A tyrosine on one helix of the target, a TIGR01244 family phosphatase from Pseudomonadota, offers its broad ring to a 77-residue minibinder. Every structure and outcome here is computed, and none rests on a binding measurement.

Target sequence: MERMRRLTPNVSVASQISEEDVARLAALGFRTIVNNRPDGETPNQPPGAAIRAAAARHGLAYVDVPVVSGQLTEDDVAAAQMVLARADGPVLMFCNSGTRSTALWALAEAHHLDPDTILATARDAGYDLGGLRAALAYRWQNGDGAHSRH

Starting binder: SEEEMERELSPVPGLGVLFVEMLKFEIRNFRRENGLASDDESDETLTDGVPPEDLRRIAEQQFRDVLAIRDFFLNMD

A model of the two together, with the target as the first chain:
């Protein structure tokens, strides 16, 4: 929980959480946990199944969208978009450091948020996504946002 | 070159596809900005009328951008 950061009113990102953190997330009003970290990355990593069980005990939805280090796929982005569209309250996304979760959020939102807004939002939360600018711009220019300027 | 491109992008699956799609997108933008746009959206005619130096500049920029994306993904934790 020490490294939880708010991106938007409804989406926060965090480093690796524990089973115990799930109770705190529920008390804070979170409704959905998205696990972006594949099991087995480090020896002491809490199993995703243990966190899923804790989420169930506290009435939170739990979704696995594992992002392998060095790869983030179109299927991952589509899954994140669906989760964010269907969530009925605040969402917590986590991985090891929160960077993959923030990158996934950024790519999922790029169809309707411009790259400068996304990069500034991530930076305010402590994540430098500068390397993704071209990918964000590509999605923005092909998305609803390029046609829906405000 | 194609062989260099494959060597540099293979560490992150899918970057080659992304590079090609970004490249096509930017060539189409160039065509529109320079009065070369038409109803033709065929990949086969995408470079028709585009000066070779402009194609090279666009390709080099997109490759640099994709390498930055590669480096970001390889350094995620």
């Amino acid at each position: 929980m020490e490294r939880m950061r708010r991106l938007t009113p409804n989406v926060s990102v965090a480093s690796q959480i524990s089973e115990e953190d799930v109770a705190r997330l529920a008390a804070l009003g979170f409704r959905t946990i998205v696990n972006n970290r594949p099991d087995g990355e480090t020896p002491n990593q809490p199993p995703g199944a243990a966190i899923r069980a804790a989420a169930a005990r506290h009435g939170l939805a739990y979704v696995d969208v594992p992002v392998v280090s060095g790869q983030l796929t179109e299927d991952d982005v589509a899954a994140a978009q669906m989760v964010l569209a269907r969530a009925d309250g605040p969402v917590l996304m986590f991985c090891n450091s929160g960077t993959r979760s923030t990158a996934l959020w950024a790519l999922a939102e790029a169809h309707h948020l411009d790259p400068d807004t996304i990069l500034a939002t991530a930076r305010d939360a402590g994540y430098d996504l500068g390397g993704l600018r071209a990918a964000l711009a590509y999605r923005w220019q092909n998305g609803d946002g390029a046609h829906s300027r405000h | 070159s194609e062989e260099e491109m494959e060597r540099e992008l293979s560490p992150v699956p899918g970057l080659g596809v992304l590079f090609v799609e970004m490249l096509k997108f930017e060539i189409r933008n160039f065509r529109r900005e320079n009065g070369l746009a038409s109803d033709d959206e065929s990949d086969e005619t995408l470079t028709d009328g585009v000066p070779p130096e402009d194609l090279r500049r666009i390709a080099e920029q997109q490759f640099r951008d994709v390498l930055a994306i590669r480096d970001f993904f390889l350094n995620m934790d």

At the start, the binder's second helix lies against that tyrosine, Tyr138. Its third helix covers target residues including Leu132, Ala134 and Ala135, and its tail reaches the target's Ser97 and Arg100. Each round tests one substitution against the reference, meaning the best design so far.

## Round 1: D65S

What does D65S do to binding? It is predicted to strengthen it. Asp65, in the binder's third helix, rests against the target's Ala134. The smaller serine only grazes that alanine, and the binder's Ile69 now reaches it. Alanine offers a carboxylate no partner, so removing the charge may allow a better nonpolar fit. D65S joins the reference.

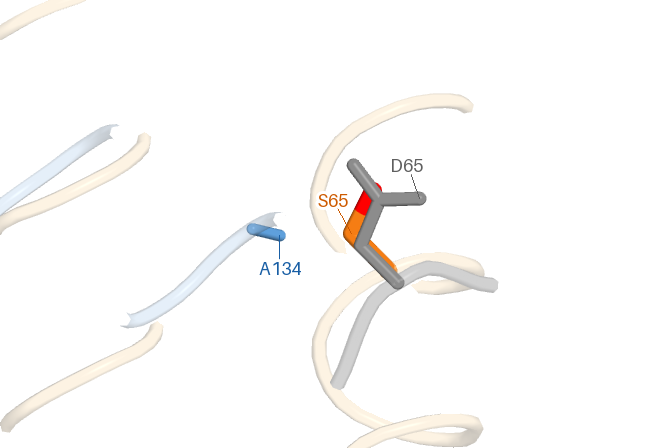
D65S beside the target's Ala134, with the old side chain gray, the new one orange and the target blue. Throughout, dashed lines are the polar contacts of just the one model drawn; some don't hold up in repeat predictions, and the text doesn't count them.

## Round 2: V12P

How does V12P affect complex formation? Formation is predicted to be strongly disfavoured. The binder's Val12 sits in a loop and just brushes the target's Gly70, while the proline variant cannot be placed reliably on the target. Proline restricts the backbone and may distort this loop. The reference keeps valine.

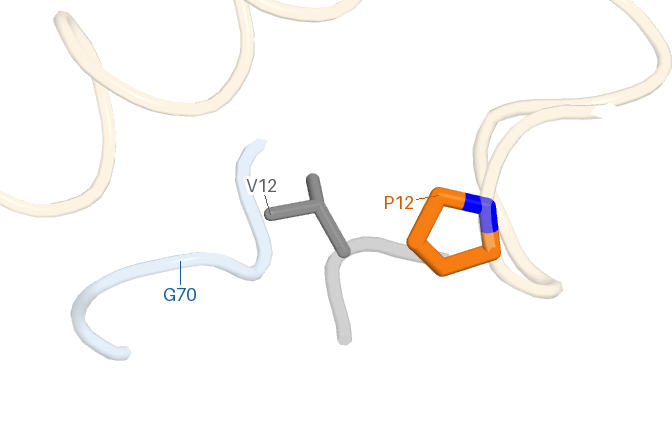
V12P near the target's Gly70, with the variant laid onto the earlier design's pose.

## Round 3: R32K

If the binder carried R32K, would its binding get stronger? No, it is expected to stay about the same. At position 32 of the binder's second helix, neither arginine nor lysine holds a lasting contact with the target, and the charge is conserved. Elsewhere, binder Met76 gains target Thr99 while binder Leu18 loses target Tyr138. Arg32 stays.

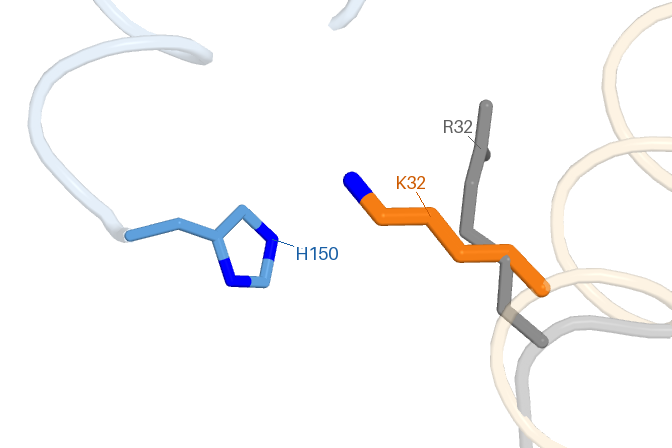
R32K, shown with the target's His150.

## Round 4: L74Q

Does L74Q compromise recognition of the target? Yes, severely, in the prediction. Leu74, in the binder's third helix, only skims the target's Gly70, yet glutamine leaves the complex without a trustworthy arrangement. So light a contact does not explain the result. The leucine may support the binder's own fold in a way a polar amide cannot, and it is retained.

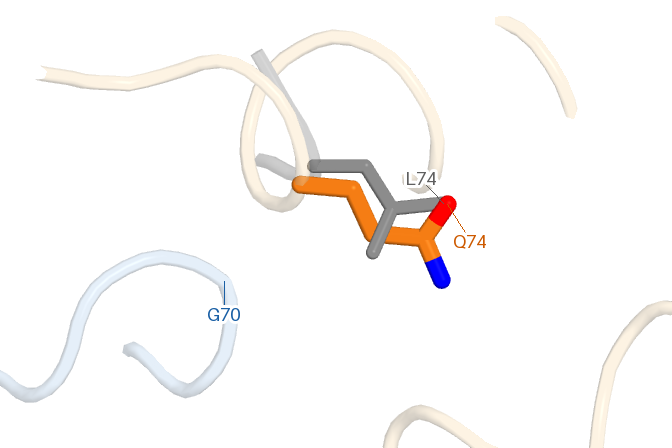
L74Q near the target's Gly70.

## Round 5: E21K

Does binding survive E21K intact? Yes, and it is predicted to improve. Glu21, in the binder's second helix, hardly meets the target's Tyr138, whereas lysine lies against it. The binder's Met22 also gains target Ala134, and its Met76 gains target Thr99. Lysine's long hydrocarbon stem and positive tip both suit an aromatic ring, which may account for the gain. E21K is carried forward.

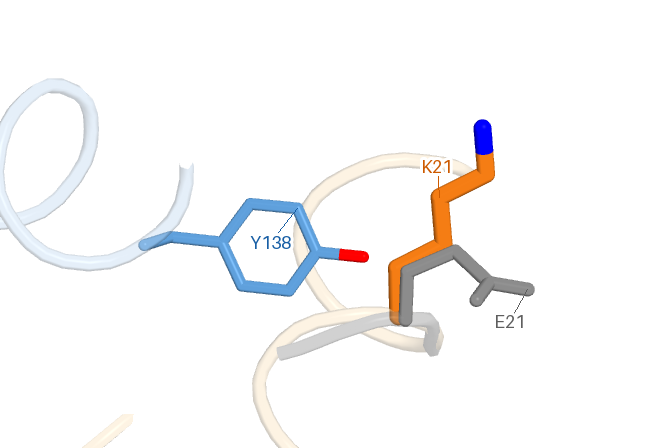
E21K beside the target's Tyr138.

## Round 6: V12A

Is the V12A variant's binding stronger or weaker? Much weaker, as modelled. Alanine gives up the binder loop's faint touch on the target's Gly70. Binder Pro13 also loses target Gln71, and binder Met22 loses target Ala134. Since proline fares badly here too, valine's branched side chain may help hold the loop in shape. Val12 remains.

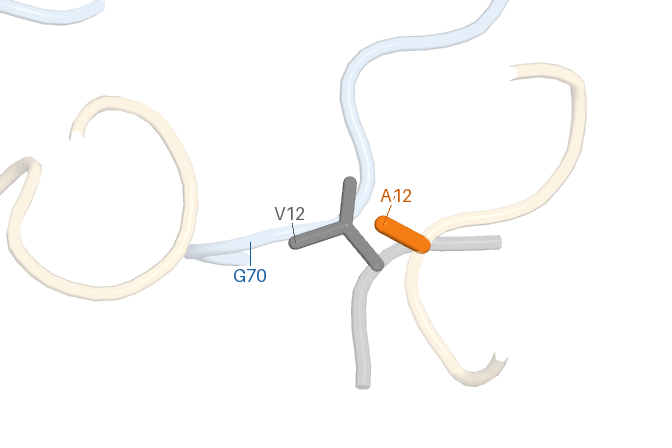
V12A near the target's Gly70.

## Round 7: F25Q

What does F25Q do to binding? It strengthens predicted binding. Phe25, in the binder's second helix, spreads across the target's Tyr138, Gln141 and Asn142. Glutamine keeps only Tyr138, but the binder's Asn29 now forms a hydrogen bond to target Gln141. Removing the bulky ring plausibly lets these polar groups pair up. F25Q enters the reference.

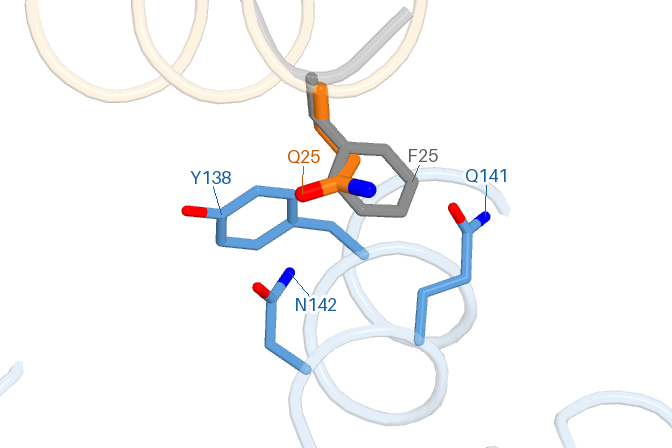
F25Q with the target's Tyr138, Gln141 and Asn142.

## Round 8: M76H

What should M76H mean for complex formation? The complex is predicted to be heavily disfavoured. Met76, in the binder's tail, nestles against the target's Thr99 and Arg100 and makes a backbone hydrogen bond to its Ser69. Histidine keeps the bond and Thr99 but loses Arg100.

Nearby, binder Ile69 shifts from target Ala134 to Leu132, while binder Phe72 and Asp77 gain contact with target Thr99 and Asn96, respectively. A rigid, polar ring probably fits this space less well than flexible methionine, which is kept.

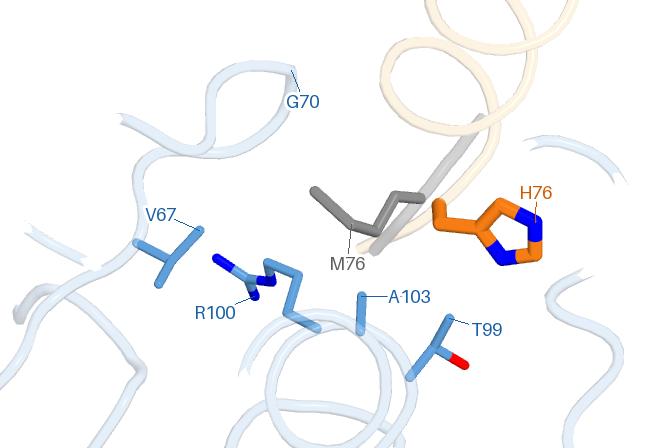
M76H among the target's Val67, Gly70, Thr99, Arg100 and Ala103.

## Round 9: D77Y

Would a binder carrying D77Y hold the target more tightly? No, predicted binding falls sharply. Asp77, the binder's last residue, forms hydrogen bonds to the target's Asn96 and Ser97, plus a backbone hydrogen bond to its Arg100. With tyrosine, no dependable binding position emerges. This polar spot beside an arginine seems to suit a compact acid far better than a large neutral ring. Asp77 stays.

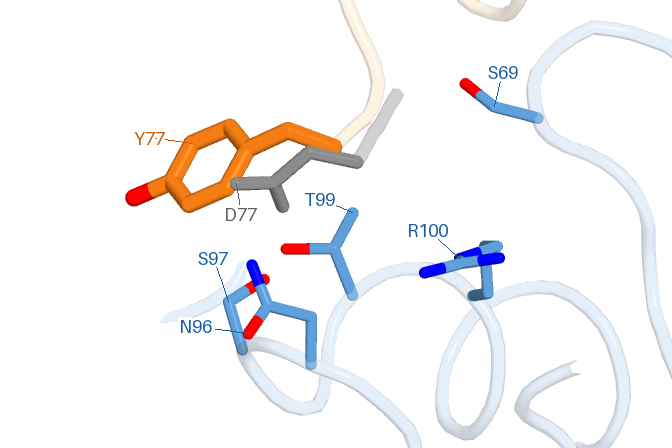
D77Y with the target's Ser69, Asn96, Ser97, Thr99 and Arg100.

## Round 10: I69V

Does I69V compromise recognition? Yes, modelled recognition suffers. Ile69, in the binder's third helix, covers the target's Ala134 and Ala135. Valine, one carbon shorter, loses both and instead shows a hydrogen bond between its backbone and that of target Gly131. The small alanines apparently need isoleucine's extra reach, so the reference is unchanged.

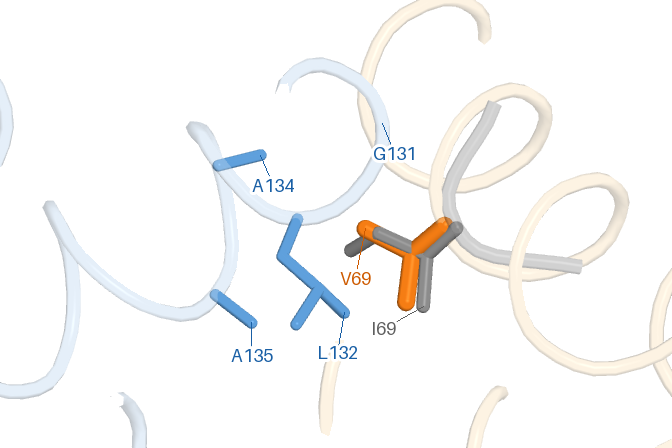
I69V with the target's Gly131, Leu132, Ala134 and Ala135.

## Round 11: F73E

Does binding come through F73E intact? Yes, it is computed to be about the same. Phe73, in the binder's third helix, presses against the target's Gly70, Leu72 and Leu132 and shares a backbone hydrogen bond with Gly70. Glutamate keeps only that bond.

Binder Pro13 loses target Gln71, but binder Val12, Met76 and Asp77 settle against target Gly70, Ser69 and Asn96, respectively. These gains may offset the missing ring, which appears dispensable. With no clear advantage, F73E is set aside.

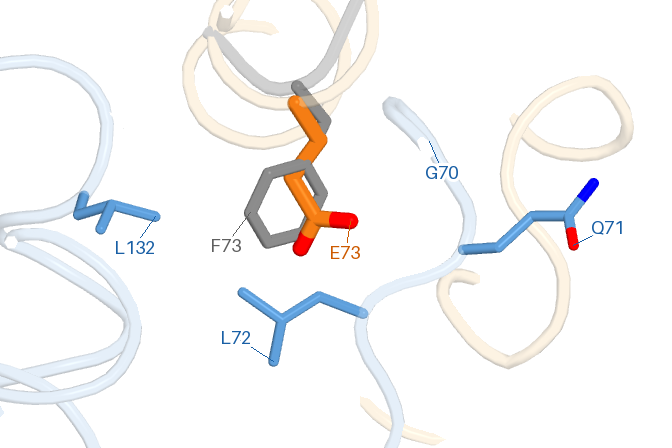
F73E with the target's Gly70, Gln71, Leu72 and Leu132.

## Round 12: L18A

Which word fits the L18A variant's binding, stronger or weaker? Weaker, by a wide predicted margin. Leu18, in the binder's second helix, has only a glancing contact with the target's Tyr138, yet the alanine variant finds no convincing placement. Leucine's bulk may brace the binder's helices, though the contacts cannot establish this. Leu18 is kept.

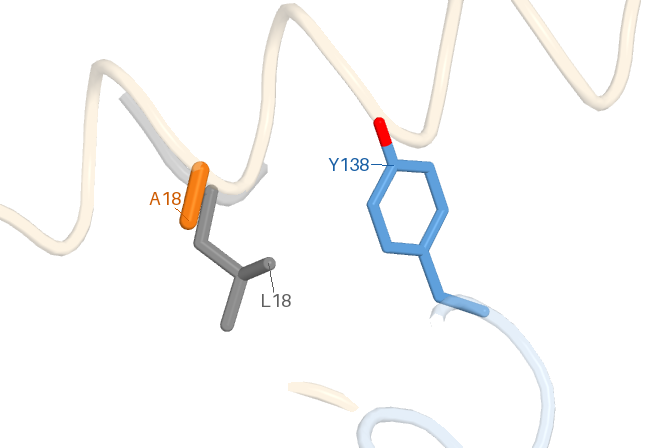
L18A near the target's Tyr138, with the variant laid onto the earlier design's pose.

## Round 13: V66I

What does V66I do to binding? Nothing notable, as predicted binding holds steady. Neither valine nor isoleucine at position 66, in the binder's third helix, engages the target consistently. Both are branched and nonpolar, and the extra carbon seems easily accommodated. The reference keeps valine.

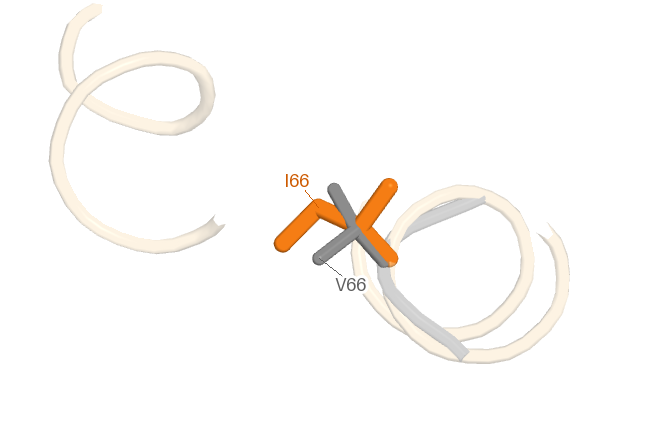
V66I, with no target residue close enough to be drawn.

## Round 14: Q25D

How does complex formation respond to Q25D? It is predicted to be strongly disfavoured. Like the binder's Gln25, aspartate contacts the target's Tyr138, and it adds a hydrogen bond to target Asn142. Binder Leu18 also leans on Tyr138, but the bond from binder Asn29 to target Gln141 disappears. That loss, along with the cost of shielding a charge from water, may outweigh the gains. Gln25 stays.

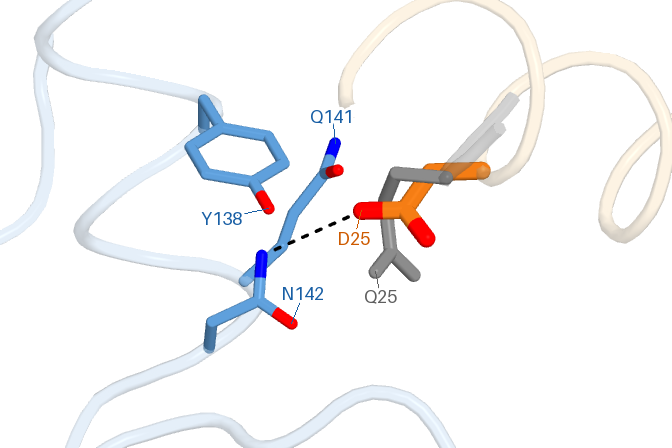
Q25D with the target's Tyr138, Gln141 and Asn142.

## Round 15: F73I

If the binder carried F73I, would its binding get stronger? Yes, it is expected to. The binder's Phe73 contacts the target's Gly70, Leu72 and Leu132. Isoleucine gives up Leu132 and the backbone hydrogen bond to Gly70, but fits along Gly70, Gln71 and Leu72. A compact, branched side chain may follow this target loop better than a flat ring does. F73I becomes part of the reference.

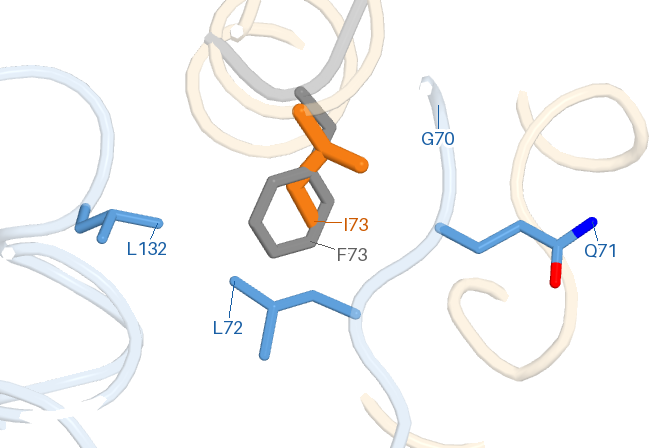
F73I with the target's Gly70, Gln71, Leu72 and Leu132.

## Round 16: I73V

Does I73V compromise recognition of the target? No, predicted recognition is essentially unaffected. Valine at binder position 73 keeps isoleucine's contacts with the target's Gly70 and Gln71 but falls short of Leu72. The branched shape may matter more here than the reach. Ile73 remains.

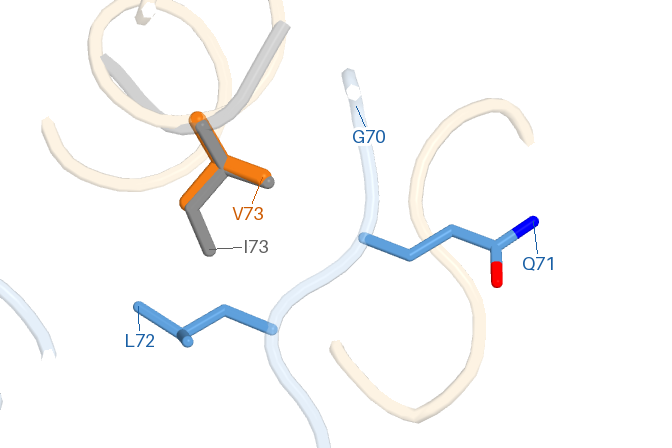
I73V with the target's Gly70, Gln71 and Leu72.

## Round 17: Q25D

Does binding survive Q25D intact now that the reference carries Ile73? No, it is predicted to weaken, by a smaller margin than in round 14. Aspartate retains glutamine's contact with the target's Tyr138, this time without bonding to target Asn142. Binder Asn29 again loses its hydrogen bond to target Gln141, which supports the idea that this bond is useful. Gln25 is kept.

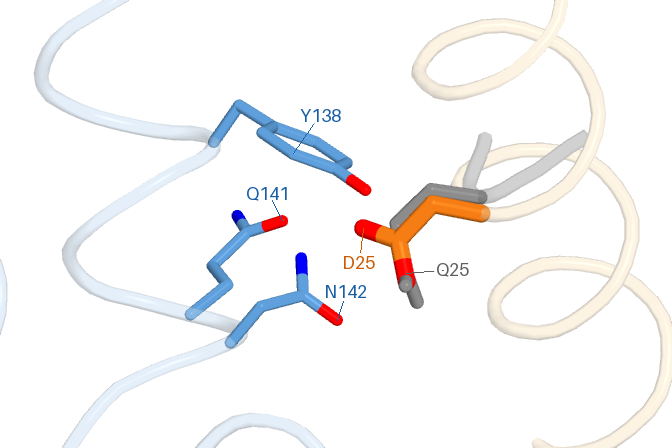
Q25D in the Ile73 binder, with the target's Tyr138, Gln141 and Asn142.

## The resulting design

The best design carries E21K+F25Q+D65S+F73I. It is predicted to bind far better than the starting binder, and its interface is modelled with confidence.

Final binder: SEEEMERELSPVPGLGVLFVKMLKQEIRNFRRENGLASDDESDETLTDGVPPEDLRRIAEQQFRSVLAIRDFILNMD

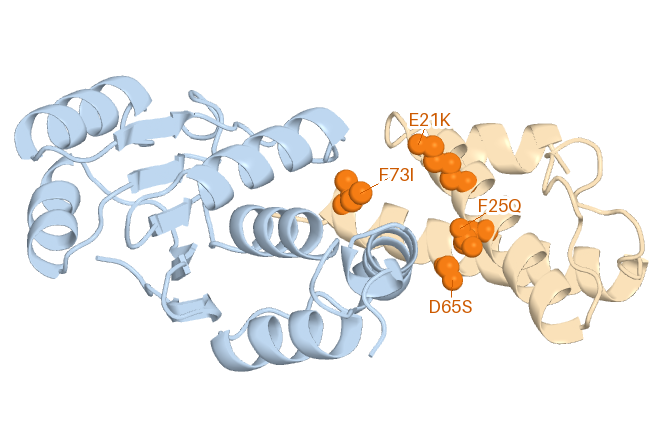
The whole final complex, with the target pale blue, the binder pale orange and the side chains that differ from the start as orange spheres.

## What this target wants

Around the target's Tyr138, the predictions favor long side chains, supplied by the binder's Lys21, Met22 and Gln25. Neutral glutamine at binder position 25 does better than phenylalanine or aspartate, and it accompanies the hydrogen bond from binder Asn29 to target Gln141.

Over the target's Leu132, Ala134 and Ala135, they favor isoleucine at binder position 69, with serine in place of aspartate at nearby 65. The binder's Phe72, never varied, covers target Ala103, Leu129, Gly131 and Leu132. Along the target loop from Gly70 to Leu72, a branched nonpolar residue is preferred at binder position 73, with isoleucine and valine about equal.

In the binder's tail, the predictions favor flexible Met76 against target Leu72 and Arg100, and small, acidic Asp77 among target Asn96, Ser97 and Arg100. They argue against histidine at 76, tyrosine at 77 and shortening Ile69. They also favor leaving the binder's Val12, Leu18 and Leu74 in place, since each touches the target only lightly, yet every replacement tried brings a large predicted loss.